Fitting an antibody Fv to an Asp23/Gls24 family protein

A protein surface that mixes hydrophobic side chains with charges of both signs poses a double problem: a binder has to cover the greasy parts while compensating any polar group it takes out of water. Here that surface belongs to an Asp23/Gls24 family envelope stress response protein from Bacillaceae.

Target sequence: MALKMRRSVVGMVRKSLENGSLYIKNDVLAMIASICAEETEGVTIVSGLKDGVSSILHRNFHKNGITVIEEEEGIALEVKIAVEYGLEIKKTCERLQQAILHEIKSMTDISVSSLTIKVEGLTNSKVLVTN

Starting Fv: VH: DVQLQESGPSLVKPSQTLSLTCSVTGDSVADDGWSWIRKFPGNRLEYMGFVNDELQKYYNPSLKSRISITRDTSKNQYYLDLNSVTTEDTATYYCANIRGDYWGQGTLVTVSA VL: DIVLTQSPATLSVTPGNSVSLSCRASQSVDRYFHWYQQKSHESPRLLIKYISRRASGIPSRFSGSGSGTDFTLSINSVETEDFGMYFCQQTDAGALTFGGGTKLEIK

The two are predicted to dock like this:
């Protein structure tokens, strides 16, 4: 463990710096992915948690419909989405995946060992995309 | 190192309230979530409930009218109160952090007339 | 409530052999599935979190797998220190539940 500090050290990804350490909350990583989804045409994030107990319990690993799992040298991501009816699902998901991988690498230099996109439904309009 | 230690009575009479304390060292009770789990004779585990760092609480539905989990950040402790106990509440009681990384040693509580 | 059914109830094994412990859920469990070990006179110890991720300090002979309703804990080359109880747990929904346990004992 990098530091024996506050509870929020669990739920953070650590990177070494020249003169210390950088800690990034999973919430921040989930927010980057969420913004990428907002900016990807035809994508709406779907919450993956089954009830209020689940969401309270897993706050450190699940934010904005995105699950972040810490690894020794990076993270694994899972994103559940709905795709706008009529769009090519595979191509839409590939655009989202590339956007997320690019932004996380660009902003944080954190490795993403896997990025799973689960298509859970369809939308008929952008009315449900209100970010 | 984070350490948890249960304390409280080992014998409680039926209809009384079982009250247990978990003392936490090596971390602030305010900075994590904290749970109570019990193990019945016959090796069955039951998740009783938790309180998290934002004071949100979960209680097992089978216990909901009888259970209370609270904390005291000035003493760095959290507590279990279980009302109206019966002999079926005889178990070893564990405190643990919400993720299960740290556990107390457990304390056997017998409910007997 | 999601009921977790572990099988077998007791598993006898000679040290050095490998074993698999089964846990079946009454409903699909999505990622939030864990395994604990409890040796005699000890507290439970987290082994595997999120289906397949070893907890800190857990030897690589322990691995977890599964999805949906079927989950497996595998122990490659069982050591004498591994004997004891094993419990699965789900934290995906509602009443957070444990399986009934599998006792791993020396053959």
């Amino acid at each position: 463990m990098a530091l024996k500090m506050r509870r929020s050290v669990v739920g953070m990804v650590r990177k070494s710096l020249e003169n210390g350490s950088l800690y990034i909350k999973n919430d921040v990583l989930a927010m980057i992915a969420s913004i990428c989804a907002e900016e990807t045409e035809g994508v709406t994030i779907v919450s993956g948690l089954k009830d209020g107990v689940s969401s309270i319990l897993h706050r450190n690993f699940h934010k904005n419909g995105i699950t972040v799992i810490e690894e020794e040298e990076g993270i694994a991501l899972e994103v559940k989405i709905a795709v706008e009816y009529g769009l090519e699902i595979k191509k839409t998901c590939e655009r989202l995946q590339q956007a997320i991988l690019h932004e996380i690498k660009s902003m944080t230099d954190i490795s993403v060992s896997s990025l799973t996109i689960k298509v859970e439904g369809l939308t008929n309009s952008k009315v449900l995309v209100t970010n | 190192d984070v350490q948890l230690q249960e304390s409280g009575p080992s014998l409680v009479k039926p209809s009384q309230t079982l009250s247990l304390t978990c003392s936490v060292t090596g971390d602030s009770v305010a900075d994590d979530g904290w749970s109570w789990i019990r193990k019945f004779p016959g090796n069955r585990l039951e998740y009783m409930g938790f309180v998290n760092d934002e004071l949100q609480k979960y209680y097992n539905p089978s216990l909901k009218s009888r259970i209370s989990i609270t904390r005291d950040t000035s003493k760095n402790q959290y507590y279990l109160d279980l009302n109206s106990v019966t002999t079926e509440d005889t178990a070893t009681y564990y405190c643990a952090n919400i993720r299960g990384d740290y556990w107390g040693q457990g304390t056997l509580v017998t409910v007997s007339a | 409530d999601i009921v977790l059914t572990q099988s077998p109830a007791t598993l006898s094994v000679t040290p050095g052999n490998s074993v698999s412990l089964s846990c079946r859920a009454s409903q699909s469990v999505d990622r939030y599935f864990h395994w604990y070990q409890q040796k005699s006179h000890e507290s439970p110890r987290l082994l595997i979190k999120y289906i397949s991720r070893r907890a800190s300090g857990i030897p690589s002979r322990f691995s977890g797998s599964g999805s949906g309703t079927d989950f497996t804990l595998s122990i490659n080359s069982v050591e004498t220190e591994d004997f004891g109880m094993y419990f699965c747990q789900q934290t995906d929904a509602g009443a957070l539940t444990f399986g009934g346990g599998t006792k791993l004992e020396i053959k």

All structures and binding changes here are computed predictions, with nothing measured at the bench. H: and L: mark the binder's heavy and light chains, each numbered sequentially, and residues without a prefix belong to the target. Each mutant is made from, and compared with, the best design so far, called the current lead. The starting Fv has no reliably modelled position on the target.

1. Consider H:Asn52 to Gln with H:Gln56 to Tyr: the pair hurts predicted binding. Both replacements enlarge side chains in CDR-H2. Neither the start nor the mutant settles convincingly on the target, so there are no contacts to explain the decline. The start remains the current lead.

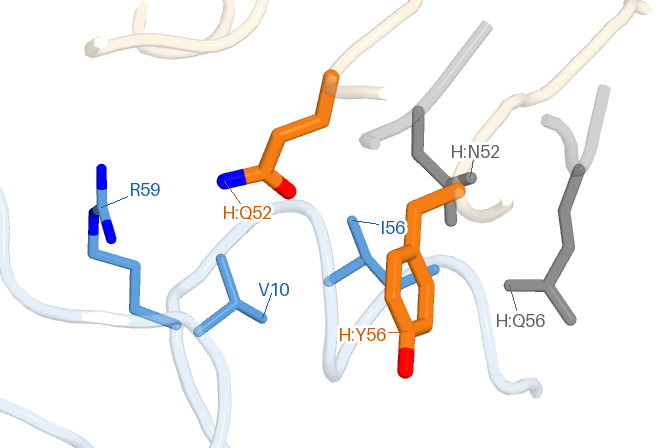
H:Asn52 to Gln and H:Gln56 to Tyr, with old side chains gray, new ones orange, and target Val10, Ile56 and Arg59 blue. Each close-up shows one of several predicted models, with close polar atoms joined by dashes; the text goes by what most predictions agree on, which may be fewer bonds.

2. H:Gln56 to Ile with H:Arg99 to Tyr pushes predicted binding upward. A defined complex now appears. H:Ile56 rests against target Ile56, while H:Tyr99 in CDR-H3 lies against Val10 and Phe61 and hydrogen-bonds to Asn60. These nonpolar surfaces plausibly suit the new side chains better than an amide and a cation, though neither replacement is tested alone. Both carry forward.

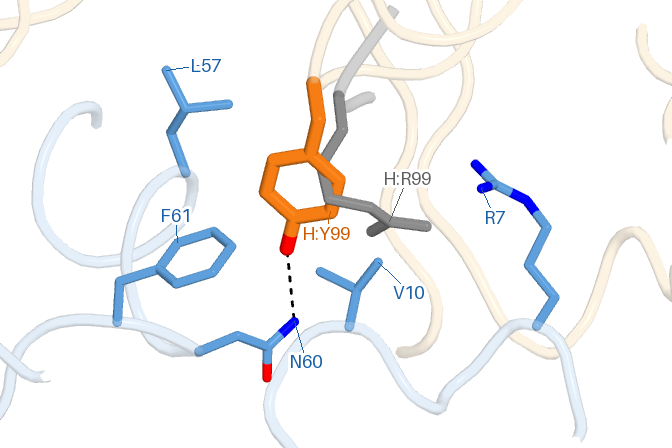
H:Arg99 to Tyr among target Arg7, Val10, Leu57, Asn60 and Phe61.

3. H:Asp32 to Tyr with H:Tyr99 to Ala, as modelled against the target: strongly unfavorable. The first removes a CDR-H1 salt bridge to Arg7, and the second removes the ring and hydroxyl that meet Val10, Phe61 and Asn60. The Fv can no longer be placed reliably, and either loss could be responsible.

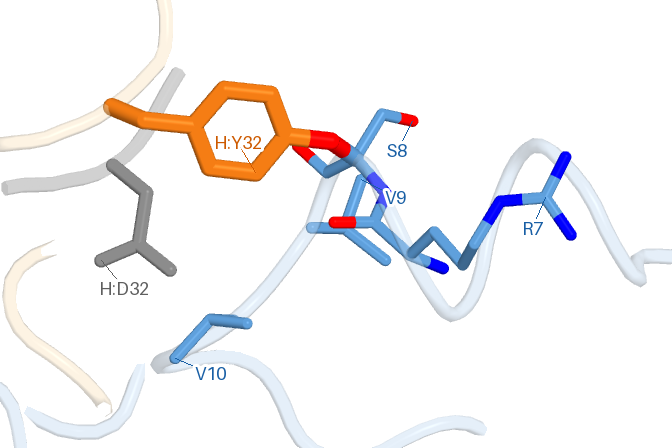
H:Asp32 to Tyr beside target Arg7, Ser8, Val9 and Val10.

4. Take L:Tyr50 to Phe with L:Arg53 to His: this CDR-L2 pair helps predicted binding. L:Phe50 keeps the contact with Ile69 and also reaches Phe61. L:His53 stays on Ile69 but gives up the arginine's packing and salt bridge with Glu71. A better fit around the hydrophobic residues may outweigh that ion pair. Both replacements join the current lead.

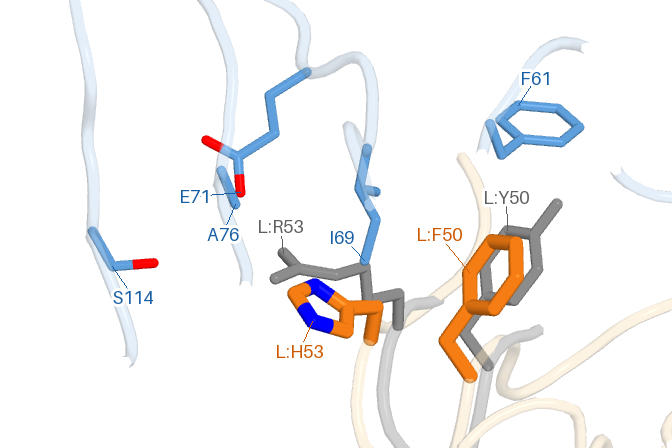
L:Tyr50 to Phe and L:Arg53 to His near target Phe61, Ile69 and Glu71.

5. H:Phe50 to Leu with L:Ala93 to Asp drives computed binding sharply downward. The CDR-H2 phenylalanine sits against Ile56 and Leu57 on a target helix, whereas leucine only grazes them and Val53. In CDR-L3, L:Asp93 touches Lys50 as alanine does, gaining no salt bridge. Backbone hydrogen bonds from L:Ser28 to Lys50 and L:Gly94 to Asp51 also disappear, suggesting that both chains sit less snugly.

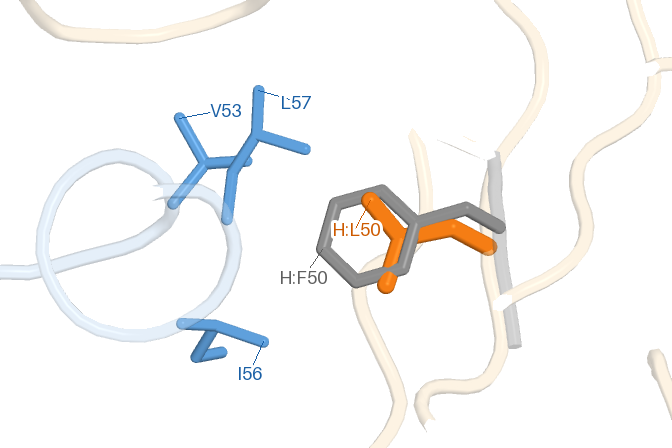
H:Phe50 to Leu opposite target Val53, Ile56 and Leu57.

6. L:Phe50 to Tyr with L:Asp92 to Gln, in the prediction: unfavorable. The tyrosine keeps both Phe61 and Ile69 as neighbors. L:Gln92 retains the backbone hydrogen bond to Ser54 but loses the packing and salt bridge with Lys50, making the missing charge the likelier cause. The L:Ser28 and L:Gly94 backbone bonds go too, as does the contact of L:Leu96 with Leu57.

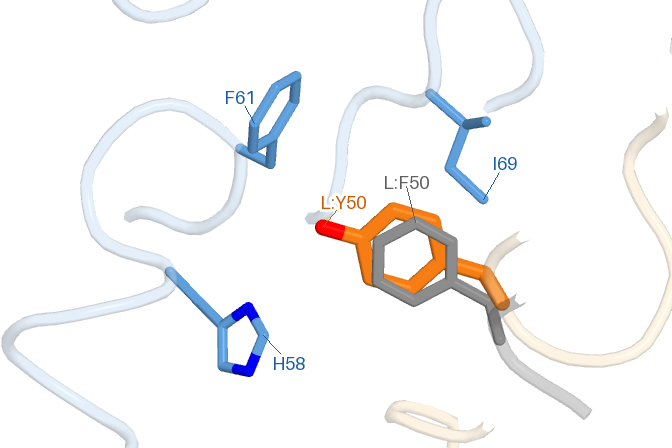
L:Phe50 to Tyr with target His58, Phe61 and Ile69.

7. Consider H:Ile56 to Gln with L:His53 to Arg: restoring these starting residues badly hurts predicted binding. In the current lead, H:Ile56 meets target Ile56 and L:His53 meets Ile69. The mutant has no dependable docking arrangement, so its contacts cannot show which replacement matters more.

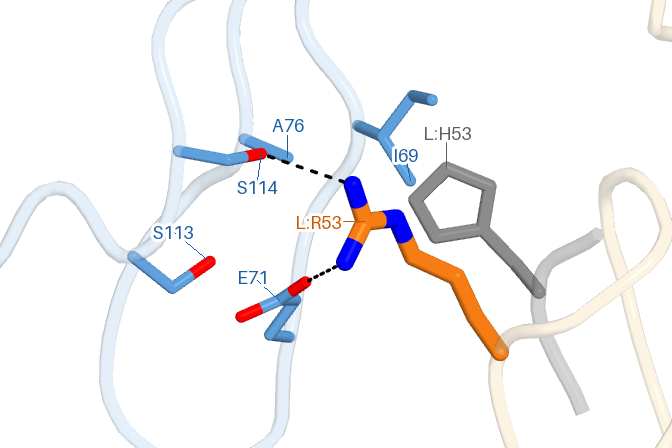
L:His53 to Arg near target Ile69, Glu71, Ala76 and Ser114.

8. H:Phe50 to Leu with L:Tyr32 to Glu sends expected binding steeply downward. The CDR-L1 tyrosine lies against Leu49 and His58 and hydrogen-bonds to His62, while the phenylalanine covers Ile56 and Leu57. Without these rings, no convincing complex forms. Glutamate probably cannot supply the tyrosine's broad surface, but the leucine also appears in mutant 5 and may account for much of the loss.

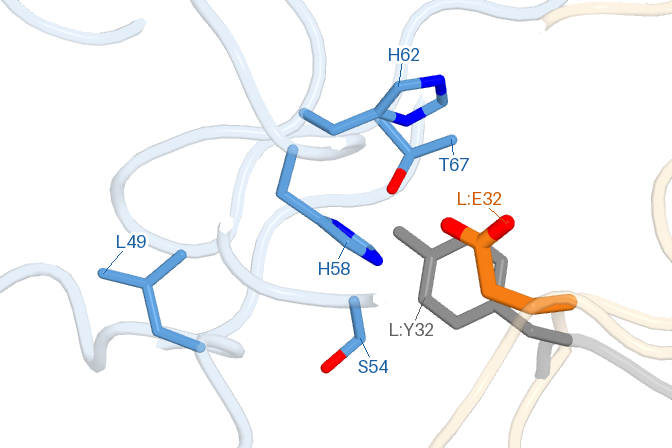
L:Tyr32 to Glu among target Leu49, His58, His62 and Thr67.

9. H:Asp27 to Glu with H:Asp32 to Ile, for predicted binding: essentially no effect. H:Glu27 touches Ser8 where the aspartate touches Arg7. H:Ile32 turns a glancing contact with Val10 into real packing, and H:Tyr99 gains packing against Leu57 and a hydrogen bond to its backbone. These gains may merely offset the removal of an acid near Arg7. Neither replacement is kept.

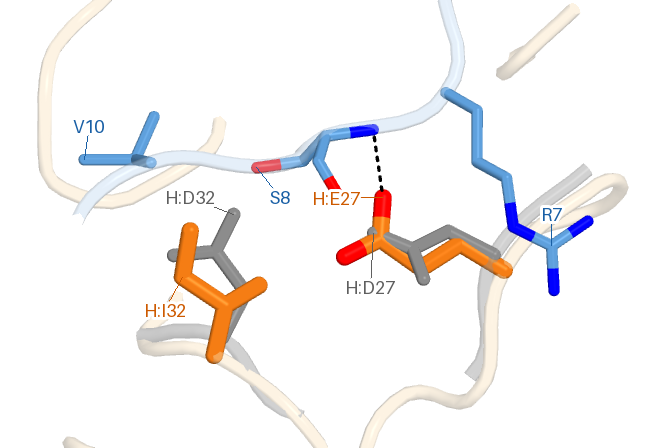
H:Asp27 to Glu and H:Asp32 to Ile by target Arg7, Ser8 and Val10, with the old binder laid onto the new pose.

10. Take H:Glu54 to Asp with L:Arg31 to Ser: together they help modelled binding. The shorter CDR-H2 acid keeps its salt bridge to Arg59 while losing its packing there. In CDR-L1, serine trades the arginine's packing on Thr67, Ile69 and Glu78, and its salt bridge to Glu78, for a hydrogen bond to that glutamate. Neighboring L:Tyr32 gains a hydrogen bond to Thr67, so less bulk may let the loop seat better. Both carry forward.

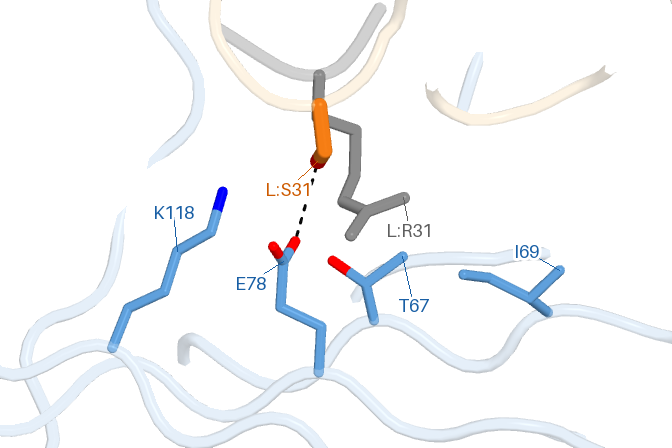
L:Arg31 to Ser facing target Thr67, Ile69, Glu78 and Lys118.

11. H:Ile56 to Gln with L:Phe50 to Tyr moves predicted binding upward. Glutamine still rests on target Ile56, and tyrosine keeps Thr67 and Ile69 but leaves Phe61. The gains appear elsewhere in CDR-H2: H:Asn52 hydrogen-bonds to the Ile56 backbone, H:Asp54 packs against Arg59, and H:Asp53 takes over from H:Tyr99 in bonding to Asn60. The same replacements occur in the poorer mutants 6 and 7, so their partners or surroundings probably matter. This mutant becomes the current lead.

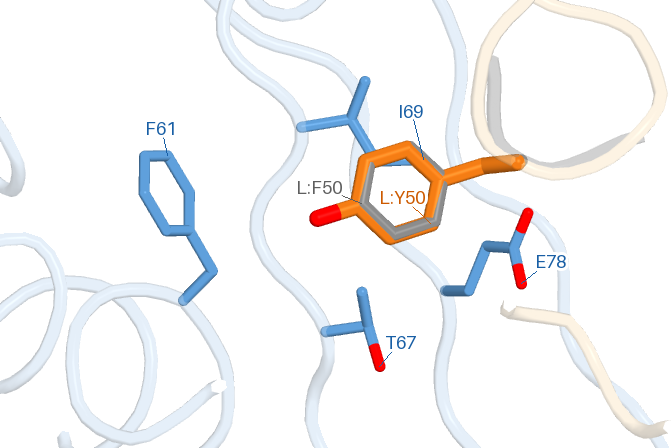
L:Phe50 to Tyr with target Phe61, Thr67, Ile69 and Glu78.

12. H:Phe50 to Ile with L:Gly94 to Tyr, as computed: strongly unfavorable. Isoleucine still contacts Ile56 and Leu57, while L:Tyr94 packs against Asp51 and Val53 in place of the glycine's backbone bond to Asp51. The Fv shifts, perhaps to accommodate the new ring. H:Tyr102 reaches Val10, but H:Asp53 loses its bond to Asn60, H:Asp54 its packing on Arg59, and H:Tyr99 its contact with Phe61.

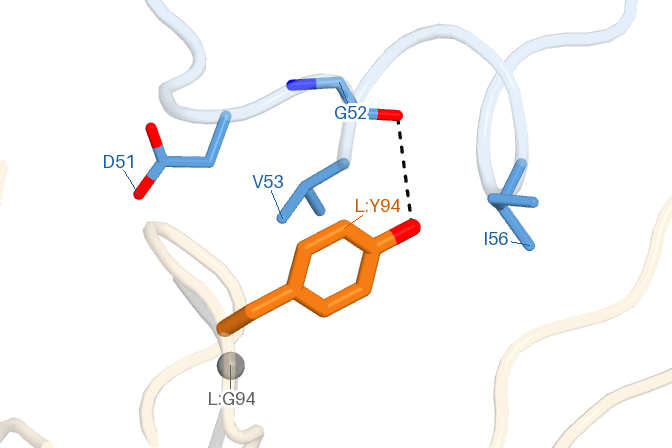
L:Gly94 to Tyr beside target Asp51, Gly52, Val53 and Ile56.

13. Consider H:Tyr58 to Phe with H:Tyr99 to Gly: the pair hurts expected binding. H:Phe58 in CDR-H2 preserves the contact with Val53. Glycine, however, has nothing to offer Val10 or Phe61 and loses the hydrogen bond to the Leu57 backbone, so it is the more plausible cause. The salt bridge from L:Asp30 to Lys118 and the packing of L:Tyr32 on Thr67 also vanish.

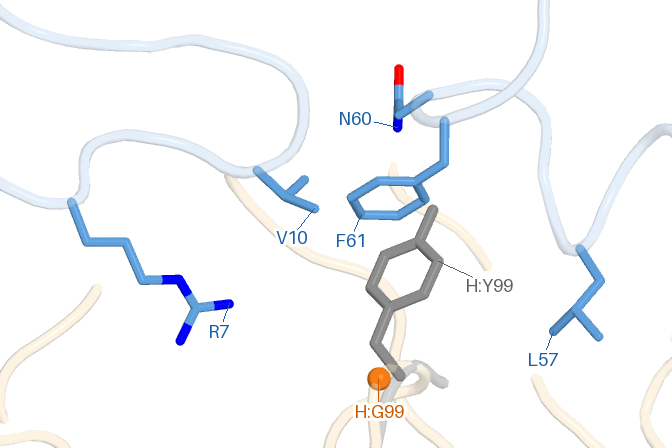
H:Tyr99 to Gly among target Val10, Leu57, Asn60 and Phe61.

14. H:Asp32 to Ala with L:Thr91 to Asp pushes predicted binding far downward. Alanine gives up both the Arg7 salt bridge and the Val10 contact. In CDR-L3, L:Asp91 keeps the Leu57 packing and the backbone bond to His58 but lacks the threonine's side-chain bond to that histidine. L:Tyr32 also stops packing on Thr67. A carboxylate beside Leu57 may add a desolvation cost to these losses.

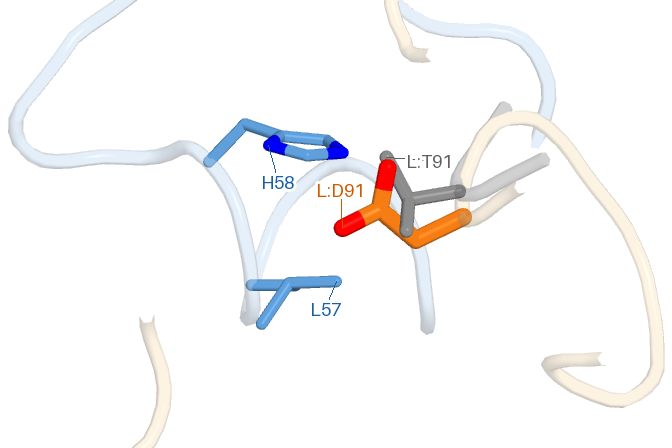
L:Thr91 to Asp against target Leu57 and His58.

15. L:Ser31 to Ala with L:Lys49 to Ile, as modelled: strongly unfavorable. Serine hydrogen-bonds to Glu78 and Lys118, and the framework lysine to the Glu70 backbone. Their nonpolar substitutes cannot do so, and merely brush Glu78 and Ile69 respectively. H:Tyr99 switches its bond from Leu57 to Asn60, while H:Asn52 and H:Asp53 lose theirs to Ile56 and Asn60. Polar contacts appear to be surrendered for little packing in return.

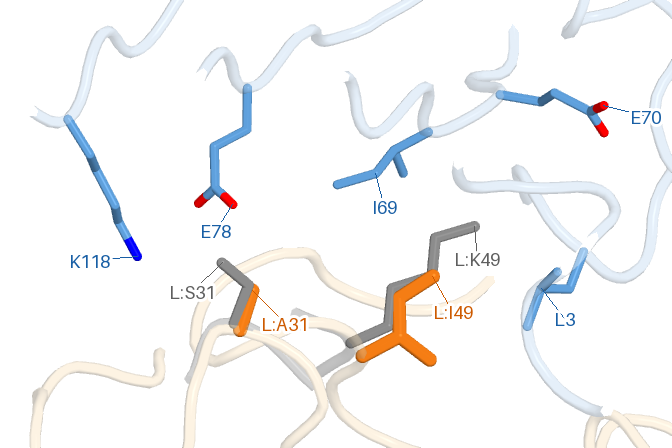
L:Ser31 to Ala and L:Lys49 to Ile near target Ile69, Glu70, Glu78 and Lys118.

16. Take H:Asp32 to Phe with L:Asp92 to Tyr: these greatly hurt predicted binding. H:Phe32 lies against Ser8 and Val10 but cannot form the Arg7 salt bridge. L:Tyr92 keeps the backbone bond to Ser54 and loses Lys50. The CDR-H2 contacts gained in mutant 11 also go. New contacts from H:Tyr99 to Asn60 and from L:Tyr50 to His58 apparently fail to compensate, and the current lead stands.

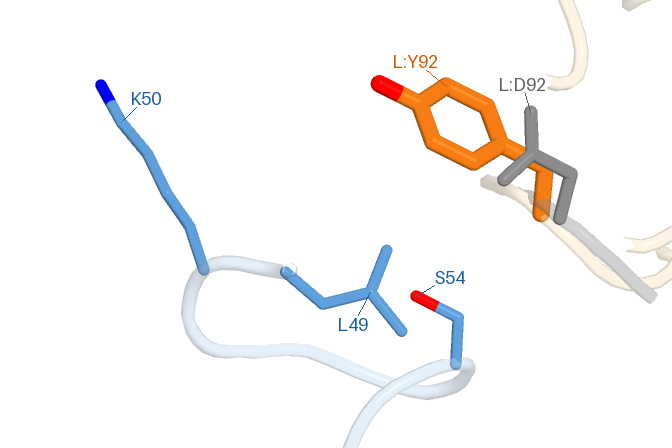
L:Asp92 to Tyr beside target Leu49, Lys50 and Ser54.

The best design overall is mutant 11, which has a confidently modelled interface and is predicted to bind far better than the start. It carries H:Glu54 to Asp, H:Arg99 to Tyr, L:Arg31 to Ser and L:Arg53 to His.

Final Fv: VH: DVQLQESGPSLVKPSQTLSLTCSVTGDSVADDGWSWIRKFPGNRLEYMGFVNDDLQKYYNPSLKSRISITRDTSKNQYYLDLNSVTTEDTATYYCANIYGDYWGQGTLVTVSA VL: DIVLTQSPATLSVTPGNSVSLSCRASQSVDSYFHWYQQKSHESPRLLIKYISHRASGIPSRFSGSGSGTDFTLSINSVETEDFGMYFCQQTDAGALTFGGGTKLEIK

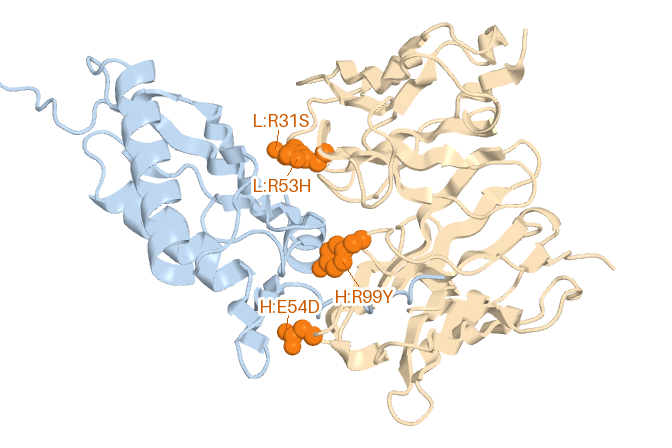
The whole final complex, with the target pale blue, the binder pale orange, and side chains that differ from the start as orange spheres.

Because replacements come in pairs, preferences at single positions remain inferences. The predictions favor aromatic cover for the target's hydrophobic patches: H:Phe50 on Ile56 and Leu57, H:Tyr99 on Val10 and Phe61, L:Tyr32 on Leu49 and His58, and L:Tyr50 with L:His53 on Ile69. Phenylalanine can also serve at L:50, and either glutamine or isoleucine at H:56, depending on the rest of the design.

Around this packing, they favor short acids facing the target's cations: H:Asp32 and H:Asp101 at Arg7, H:Asp53 and H:Asp54 at Arg59, L:Asp92 at Lys50, and L:Asp30 at Lys80 and Lys118. Small hydroxyl side chains at L:31 and L:91, lysine at L:49 and glycine at L:94 supply further hydrogen bonds.

The predictions argue against removing the central rings, crowding L:94, adding acids at L:32, L:91 or L:93, and keeping arginine at H:99, L:31 or L:53. They also discourage trading salt bridges or hydrogen bonds for hydrophobic bulk at H:32, L:49 or L:92. Even the mutant with isoleucine at H:32, which packs against Val10, only breaks even.